Shaping a nanobody against a bacterial BolA family regulator

The nanobody covers a largely helical surface of its target, a bacterial BolA family transcriptional regulator, where a hydrophobic patch lies among charged side chains.

Target sequence: MNYVHKIDKLLRECFEPIFLEVIDESELHRGHTGFKEGTQTHFKILISAKIFEKMPRVARERAIHKALGSSIMQDIHALSIKFQ

Starting nanobody: QVQLVESGGGSVQAGGSLRLSCAASGQTFQLKTMGWFRQAPGKEREGVAALNSYLGLTYYADSVKGRFTVSLDNAKNTVYLQMNSLKPEDTALYYCAASNTRRPLWRRAGLVQYWGQGTQVTVSA

Modelled complex:
Amino acid sequence: MNYVHKIDKLLRECFEPIFLEVIDESELHRGHTGFKEGTQTHFKILISAKIFEKMPRVARERAIHKALGSSIMQDIHALSIKFQ
Amino acid sequence: QVQLVESGGGSVQAGGSLRLSCAASGQTFQLKTMGWFRQAPGKEREGVAALNSYLGLTYYADSVKGRFTVSLDNAKNTVYLQMNSLKPEDTALYYCAASNTRRPLWRRAGLVQYWGQGTQVTVSA
């Protein structure tokens, strides 16, 4: 299973988002430090969820990192999160 | 090696309130999530509310949001469900549930490791 599907599933389970888009941006980083041909290294998450409304941004980001877990976080090179 | 004992169930008229308690004993330090499920006659057991201490999140079924509050007293290893503005459709057997899982428990009875015996809540019109 590629990481886009795995990340999408985990975030839906944990946060029940109103909106969620997980984007593999690895090709946008071709030629930069950390890029490896044929791997999934750079991701962007666009998310909104009711559960975030009472949480400061730092708490939202920590919850997302915990939901993804150490294995995924160790395997990816960069993660960008935009809250809608 | 965790035991859950519920209390606080009973009969009440619509619009009333009840507070359920669930005392946890045994090796409780490893629990990551505690919460409440309910089962009405002829229906599947459904998640009502849960606390997930790993994610720092509290979950509620849409049908109980704004009326029910789940809370935890760490000193007593006791989770509570405060139920306000009760409706006849809240009538069910309410189960305390707990697990070591870091994942949210409340929609997934299969992730529950420990169940209480259940306490009956009956709401009359």

All structures and changes in binding here are computed, and none is confirmed by experiment. Numbering is sequential along each chain, not by an antibody scheme. Mutations always belong to the binder, and each mutant is compared with the template, the best design so far.

Initially, the binder's CDR2 loop sets Y54 against target K66, L55 against target C14, K66 and A67, L57 against target F15, I51 and M55, and Y59 against target C14 and I51. In CDR3, R103 and R108 form salt bridges with target E13, and R107 with target E16.

Do N100T, P104A and W106L, all in CDR3, give better predicted affinity than the template has?

Result: No, about equal affinity. P104 packs against target E13 and C14, whereas alanine, with the backbone NH that proline lacks, hydrogen-bonds to E13's backbone and touches target E16. Positions 100 and 106 make little contact either way. The template stays.

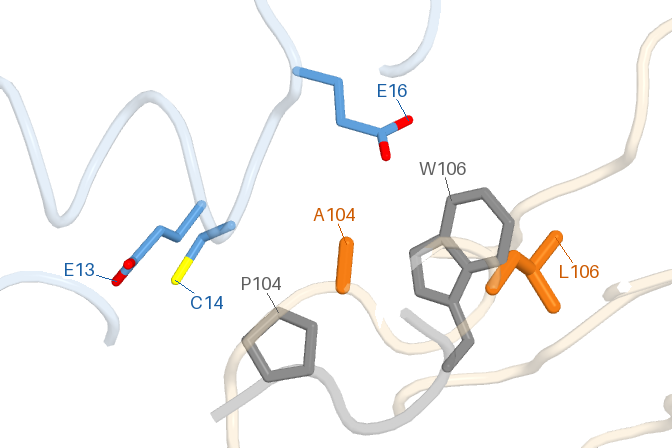
P104A and W106L near target E13, C14 and E16, with old side chains gray, new ones orange and target residues blue. The close-ups each come from a single predicted structure, whose polar contacts are dashed; the discussion ignores those that don't recur across predictions.

Is the Y54L, L55V, Y59E mutant predicted to improve on the template?

Result: No, a large step backward, with no reliable pose. It removes two aromatic rings from CDR2, shortens a packing leucine and brings a charge toward target C14 and I51. Any of these could hurt.

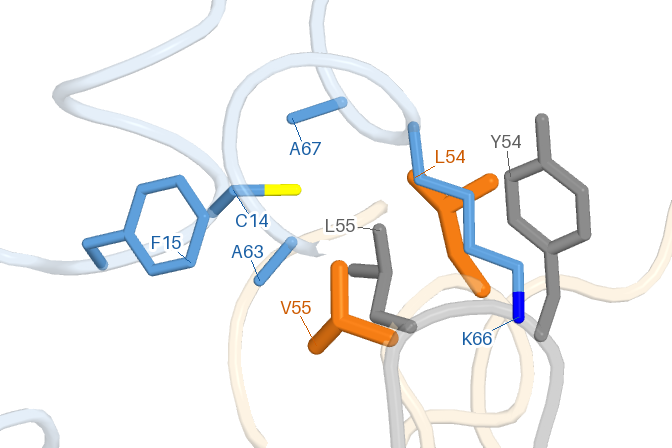
L55V and Y54L near target C14, K66 and A67.

Would L55G, T58Y and P104D be a gain or a loss for predicted binding?

Result: A large loss, and the model cannot place the binder confidently. Glycine gives up leucine's packing on target C14, K66 and A67, while aspartate may repel target E13. T58 only grazes target I51.

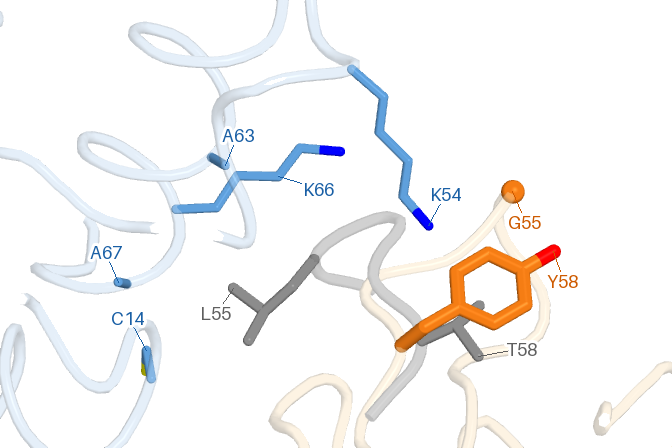
L55G and T58Y, laid onto the template's pose, near target C14, K66 and A67.

Do Y54K, N100T and P104A raise the predicted affinity?

Result: No, it is far poorer, without a dependable pose. The two CDR3 mutations were tolerated in the first mutant, so suspicion falls on Y54K, which replaces a ring lying against target K66 with a like charge.

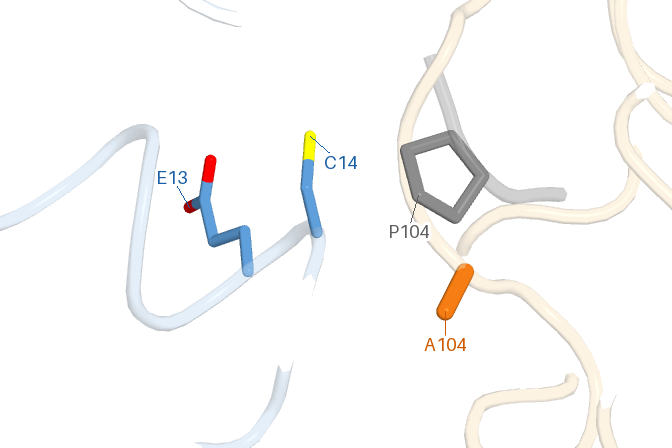
P104A near target E13 and C14.

Is L55W, L57W, Y59F expected to be an improvement?

Result: No, a major step backward, leaving the pose uncertain. Two tryptophans may be too bulky where the leucines fit, and phenylalanine lacks the hydroxyl that Y59 can offer to the backbone of target C14.

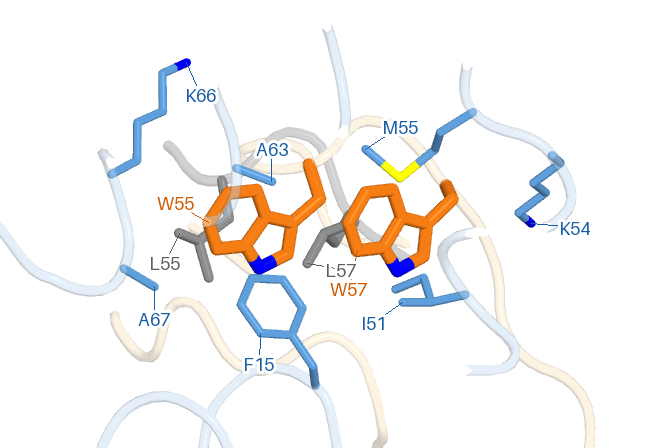
L55W and L57W near target F15, I51, M55 and A67.

Would T33S in CDR1, with R103G and P104A in CDR3, be a predicted gain or loss?

Result: A gain, and this becomes the template. G103 gives up the salt bridge to target E13, while A104 bonds to that residue backbone to backbone. Position 33 makes no lasting contact. Binder R102 gains a hydrogen bond to target A67's backbone, and W106 settles against target I51, while Y59 loses its bond to target C14 and its packing on I51. Added flexibility may let CDR3 sit better, though no single mutation can take the credit.

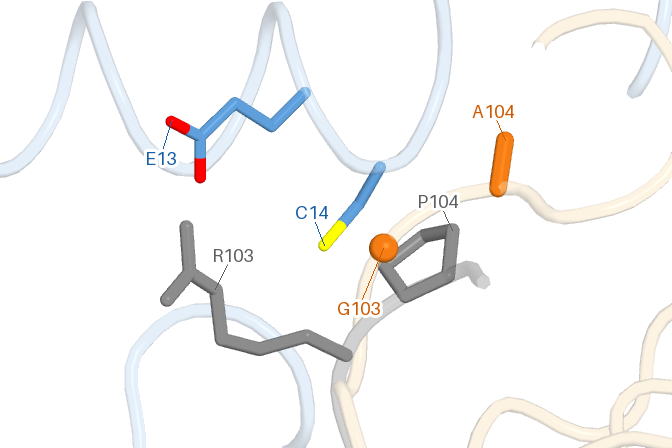
P104A and R103G near target E13 and C14.

Do Y54F, G56S and R102K give better computed affinity?

Result: No, poorer affinity. Without the hydroxyl, F54 loses the hydrogen bond to target K66's backbone and hardly touches that residue. K102 keeps arginine's bond to target A67 but drops the one to L68, and S56 only brushes the surface.

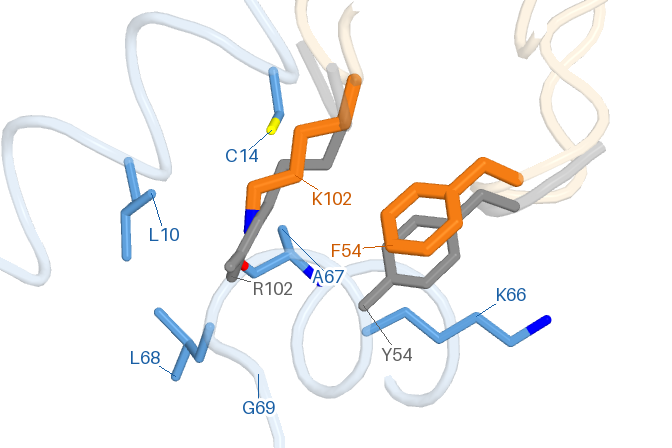
R102K and Y54F near target K66, A67 and L68.

Is Y54R, L57S, T58Y predicted to be an improvement?

Result: No, a large step backward, with no trustworthy pose. Arginine brings positive charge beside target K66, and serine is probably too small and polar to cover target F15, I51 and M55.

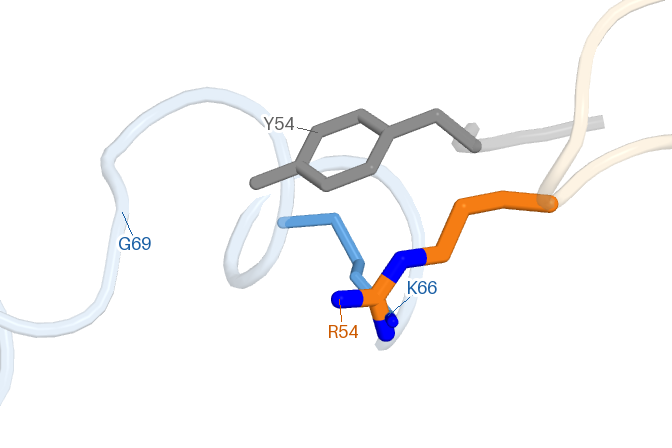
Y54R, laid onto the template's pose, near target K66 and G69.

Would T58I, R102K and R107S be a gain or a loss in modelled binding?

Result: A gain, and all three are carried forward. S107 trades a salt bridge with target E16 for a hydrogen bond. K102 still packs on target A67 and bonds to its backbone, while I58, like threonine, merely grazes target I51. These contacts do not explain the gain, but they suggest E16 needs no charged partner.

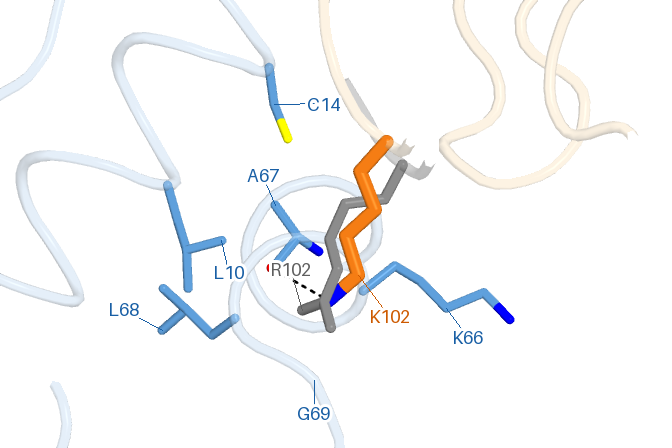
R102K near target C14, A67 and L68.

Do Y54R, Y59G and A104R improve the predicted affinity?

Result: No, it is far poorer, and the pose is unresolved. Y54's hydrogen bond and packing on target K66 are again at stake. Arginine may also crowd the place where A104 meets target E13, while Y59 has little contact left to lose.

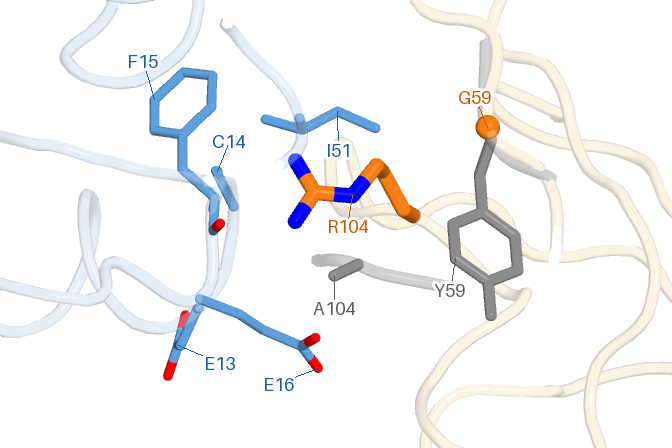
A104R and Y59G, laid onto the template's pose, near target E13, E16 and I51.

Is the CDR3 mutant W106L, S107G, R108D expected to improve on the template?

Result: No, a large step backward. L106 still packs on target I51, but G107 loses the hydrogen bond to target E16. D108 makes no lasting contact, and its negative charge may be unwelcome near that glutamate.

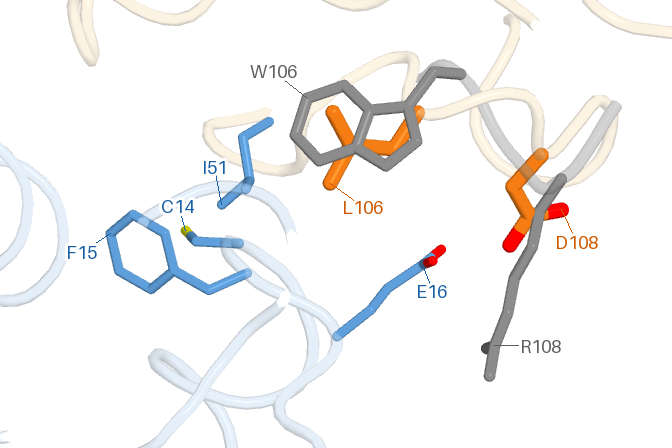
W106L and R108D near target E16 and I51.

Would L55A, L57S and I58Y be a predicted gain or loss?

Result: A heavy loss, with no convincing placement. Shrinking both CDR2 leucines probably leaves the target's hydrophobic patch poorly covered, and tyrosine at the peripheral position 58 does not compensate.

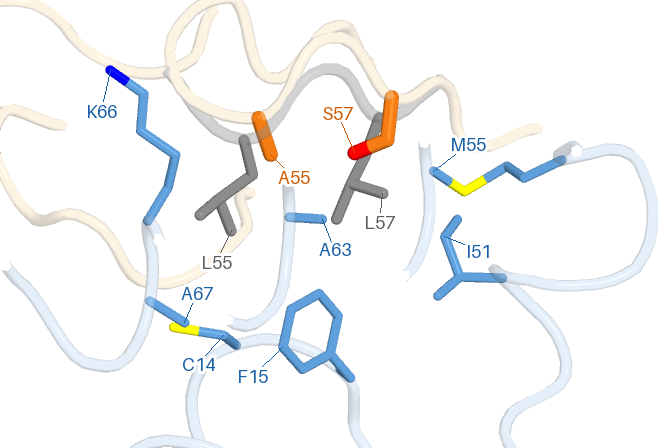
L55A and L57S, laid onto the template's pose, near target C14, F15, I51 and M55.

Do G56I, L57F and W106R give better modelled affinity?

Result: No, far poorer, with the pose in doubt. Isoleucine may strain the CDR2 turn at G56, phenylalanine adds bulk, and arginine puts a charge where tryptophan packs on target I51.

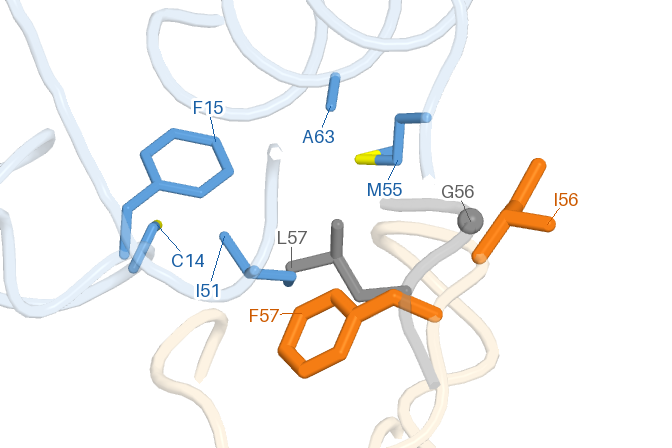
L57F and G56I near target F15, I51 and M55.

Is L55T, G56E, Y59N predicted to be an improvement?

Result: No, a major step backward, again without a reliable pose. All three make CDR2 more polar, which probably suits the surface around target C14, A67 and M55 poorly.

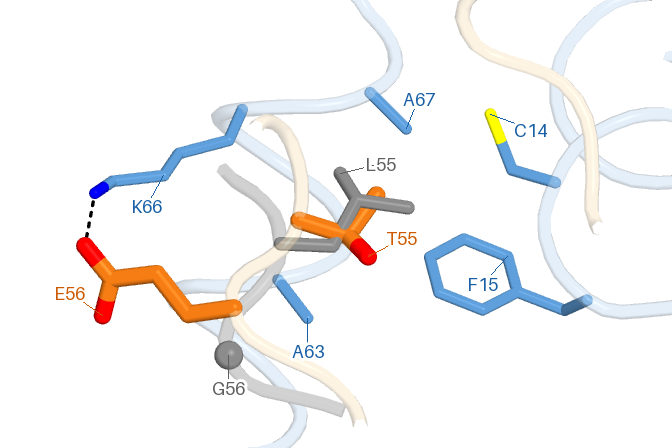
L55T and G56E near target C14, F15 and A67.

Would Y54F, L57F and I58D be a gain or a loss for computed binding?

Result: A loss. F57 covers the same target residues as leucine, and D58 stays peripheral. F54 packs on target K66 and bonds to it through its own backbone, but loses tyrosine's bond to K66's backbone. Both mutants carrying Y54F decline, which suggests the hydroxyl helps.

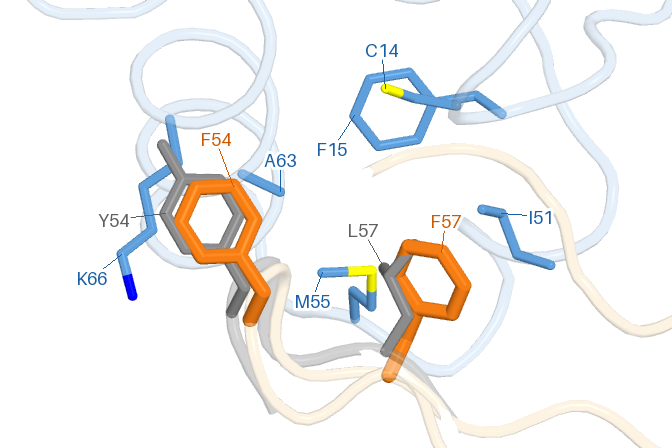
L57F and Y54F near target F15, I51, M55 and K66.

Do Y54W, S107N and R108F raise the expected affinity?

Result: No, it is far poorer, and no dependable pose emerges. Tryptophan may not reproduce tyrosine's fit on target K66, and both CDR3 mutations alter the side chains facing target E16.

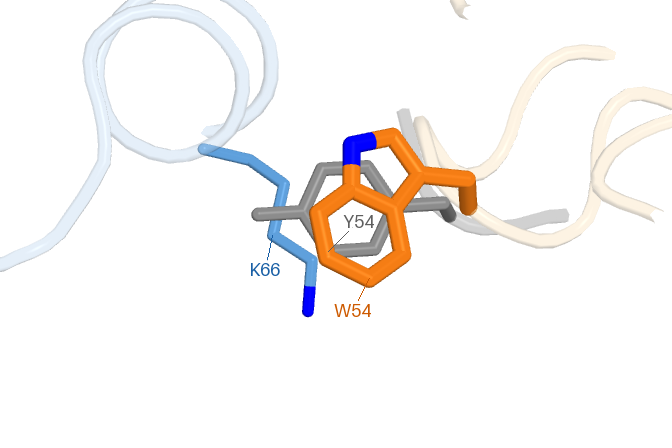
Y54W near target K66.

Is L57Y, K102Y, W106Q predicted to improve on the template?

Result: No, a large step backward. Y57 and Q106 both hydrogen-bond to target C14's backbone, but Y57 leaves target M55, Q106 leaves target I51, and Y102 abandons target A67 for C14. Binder Y54 also loses its bond to target K66's backbone. The new hydrogen bonds apparently cannot replace what is lost.

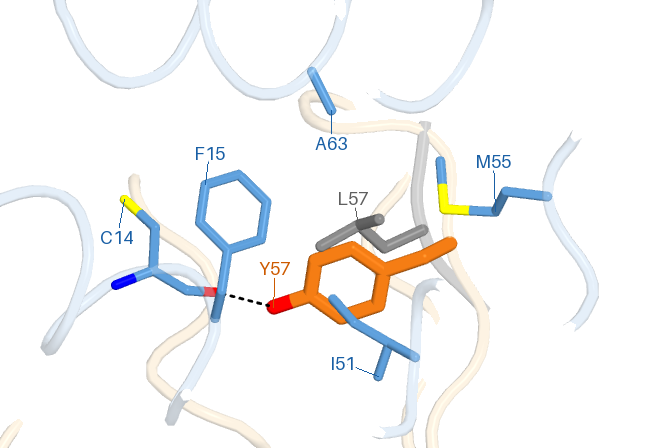
L57Y near target C14, F15, I51 and M55.

The best design carries T33S, T58I, R102K, R103G, P104A and R107S. It is predicted to bind far better than the starting nanobody, with moderate confidence in the modelled interface.

Final nanobody: QVQLVESGGGSVQAGGSLRLSCAASGQTFQLKSMGWFRQAPGKEREGVAALNSYLGLIYYADSVKGRFTVSLDNAKNTVYLQMNSLKPEDTALYYCAASNTKGALWSRAGLVQYWGQGTQVTVSA

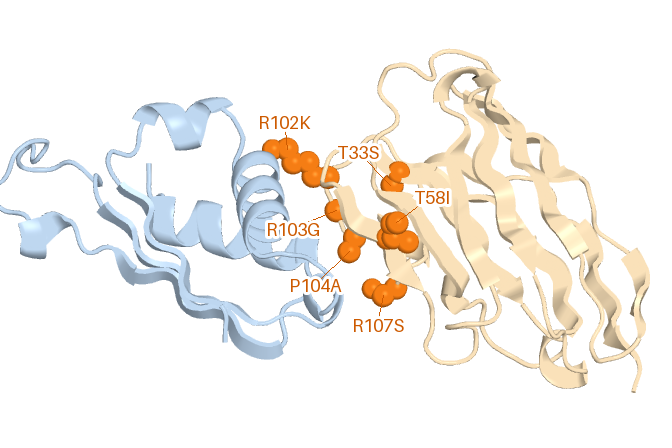
The final complex, with the target pale blue, the binder pale orange and side chains that differ from the start as orange spheres.

The predictions favor a CDR2 that keeps tyrosine at 54 against target K66, leucines at 55 and 57 over the hydrophobic patch, and glycine between them. Every mutant touching these positions fares worse, although each carries several mutations. In CDR3 they favor lysine or arginine at 102 reaching target A67's backbone, small residues at 103 and 104 beside target E13, tryptophan at 106 on target I51, and a hydrogen-bond donor such as serine at 107 for target E16. The starting salt bridges at 103 and 107 appear dispensable. The changes to avoid are positive charge at 54, small, polar or oversized replacements for the leucines, and probably acidic residues facing the target's glutamates.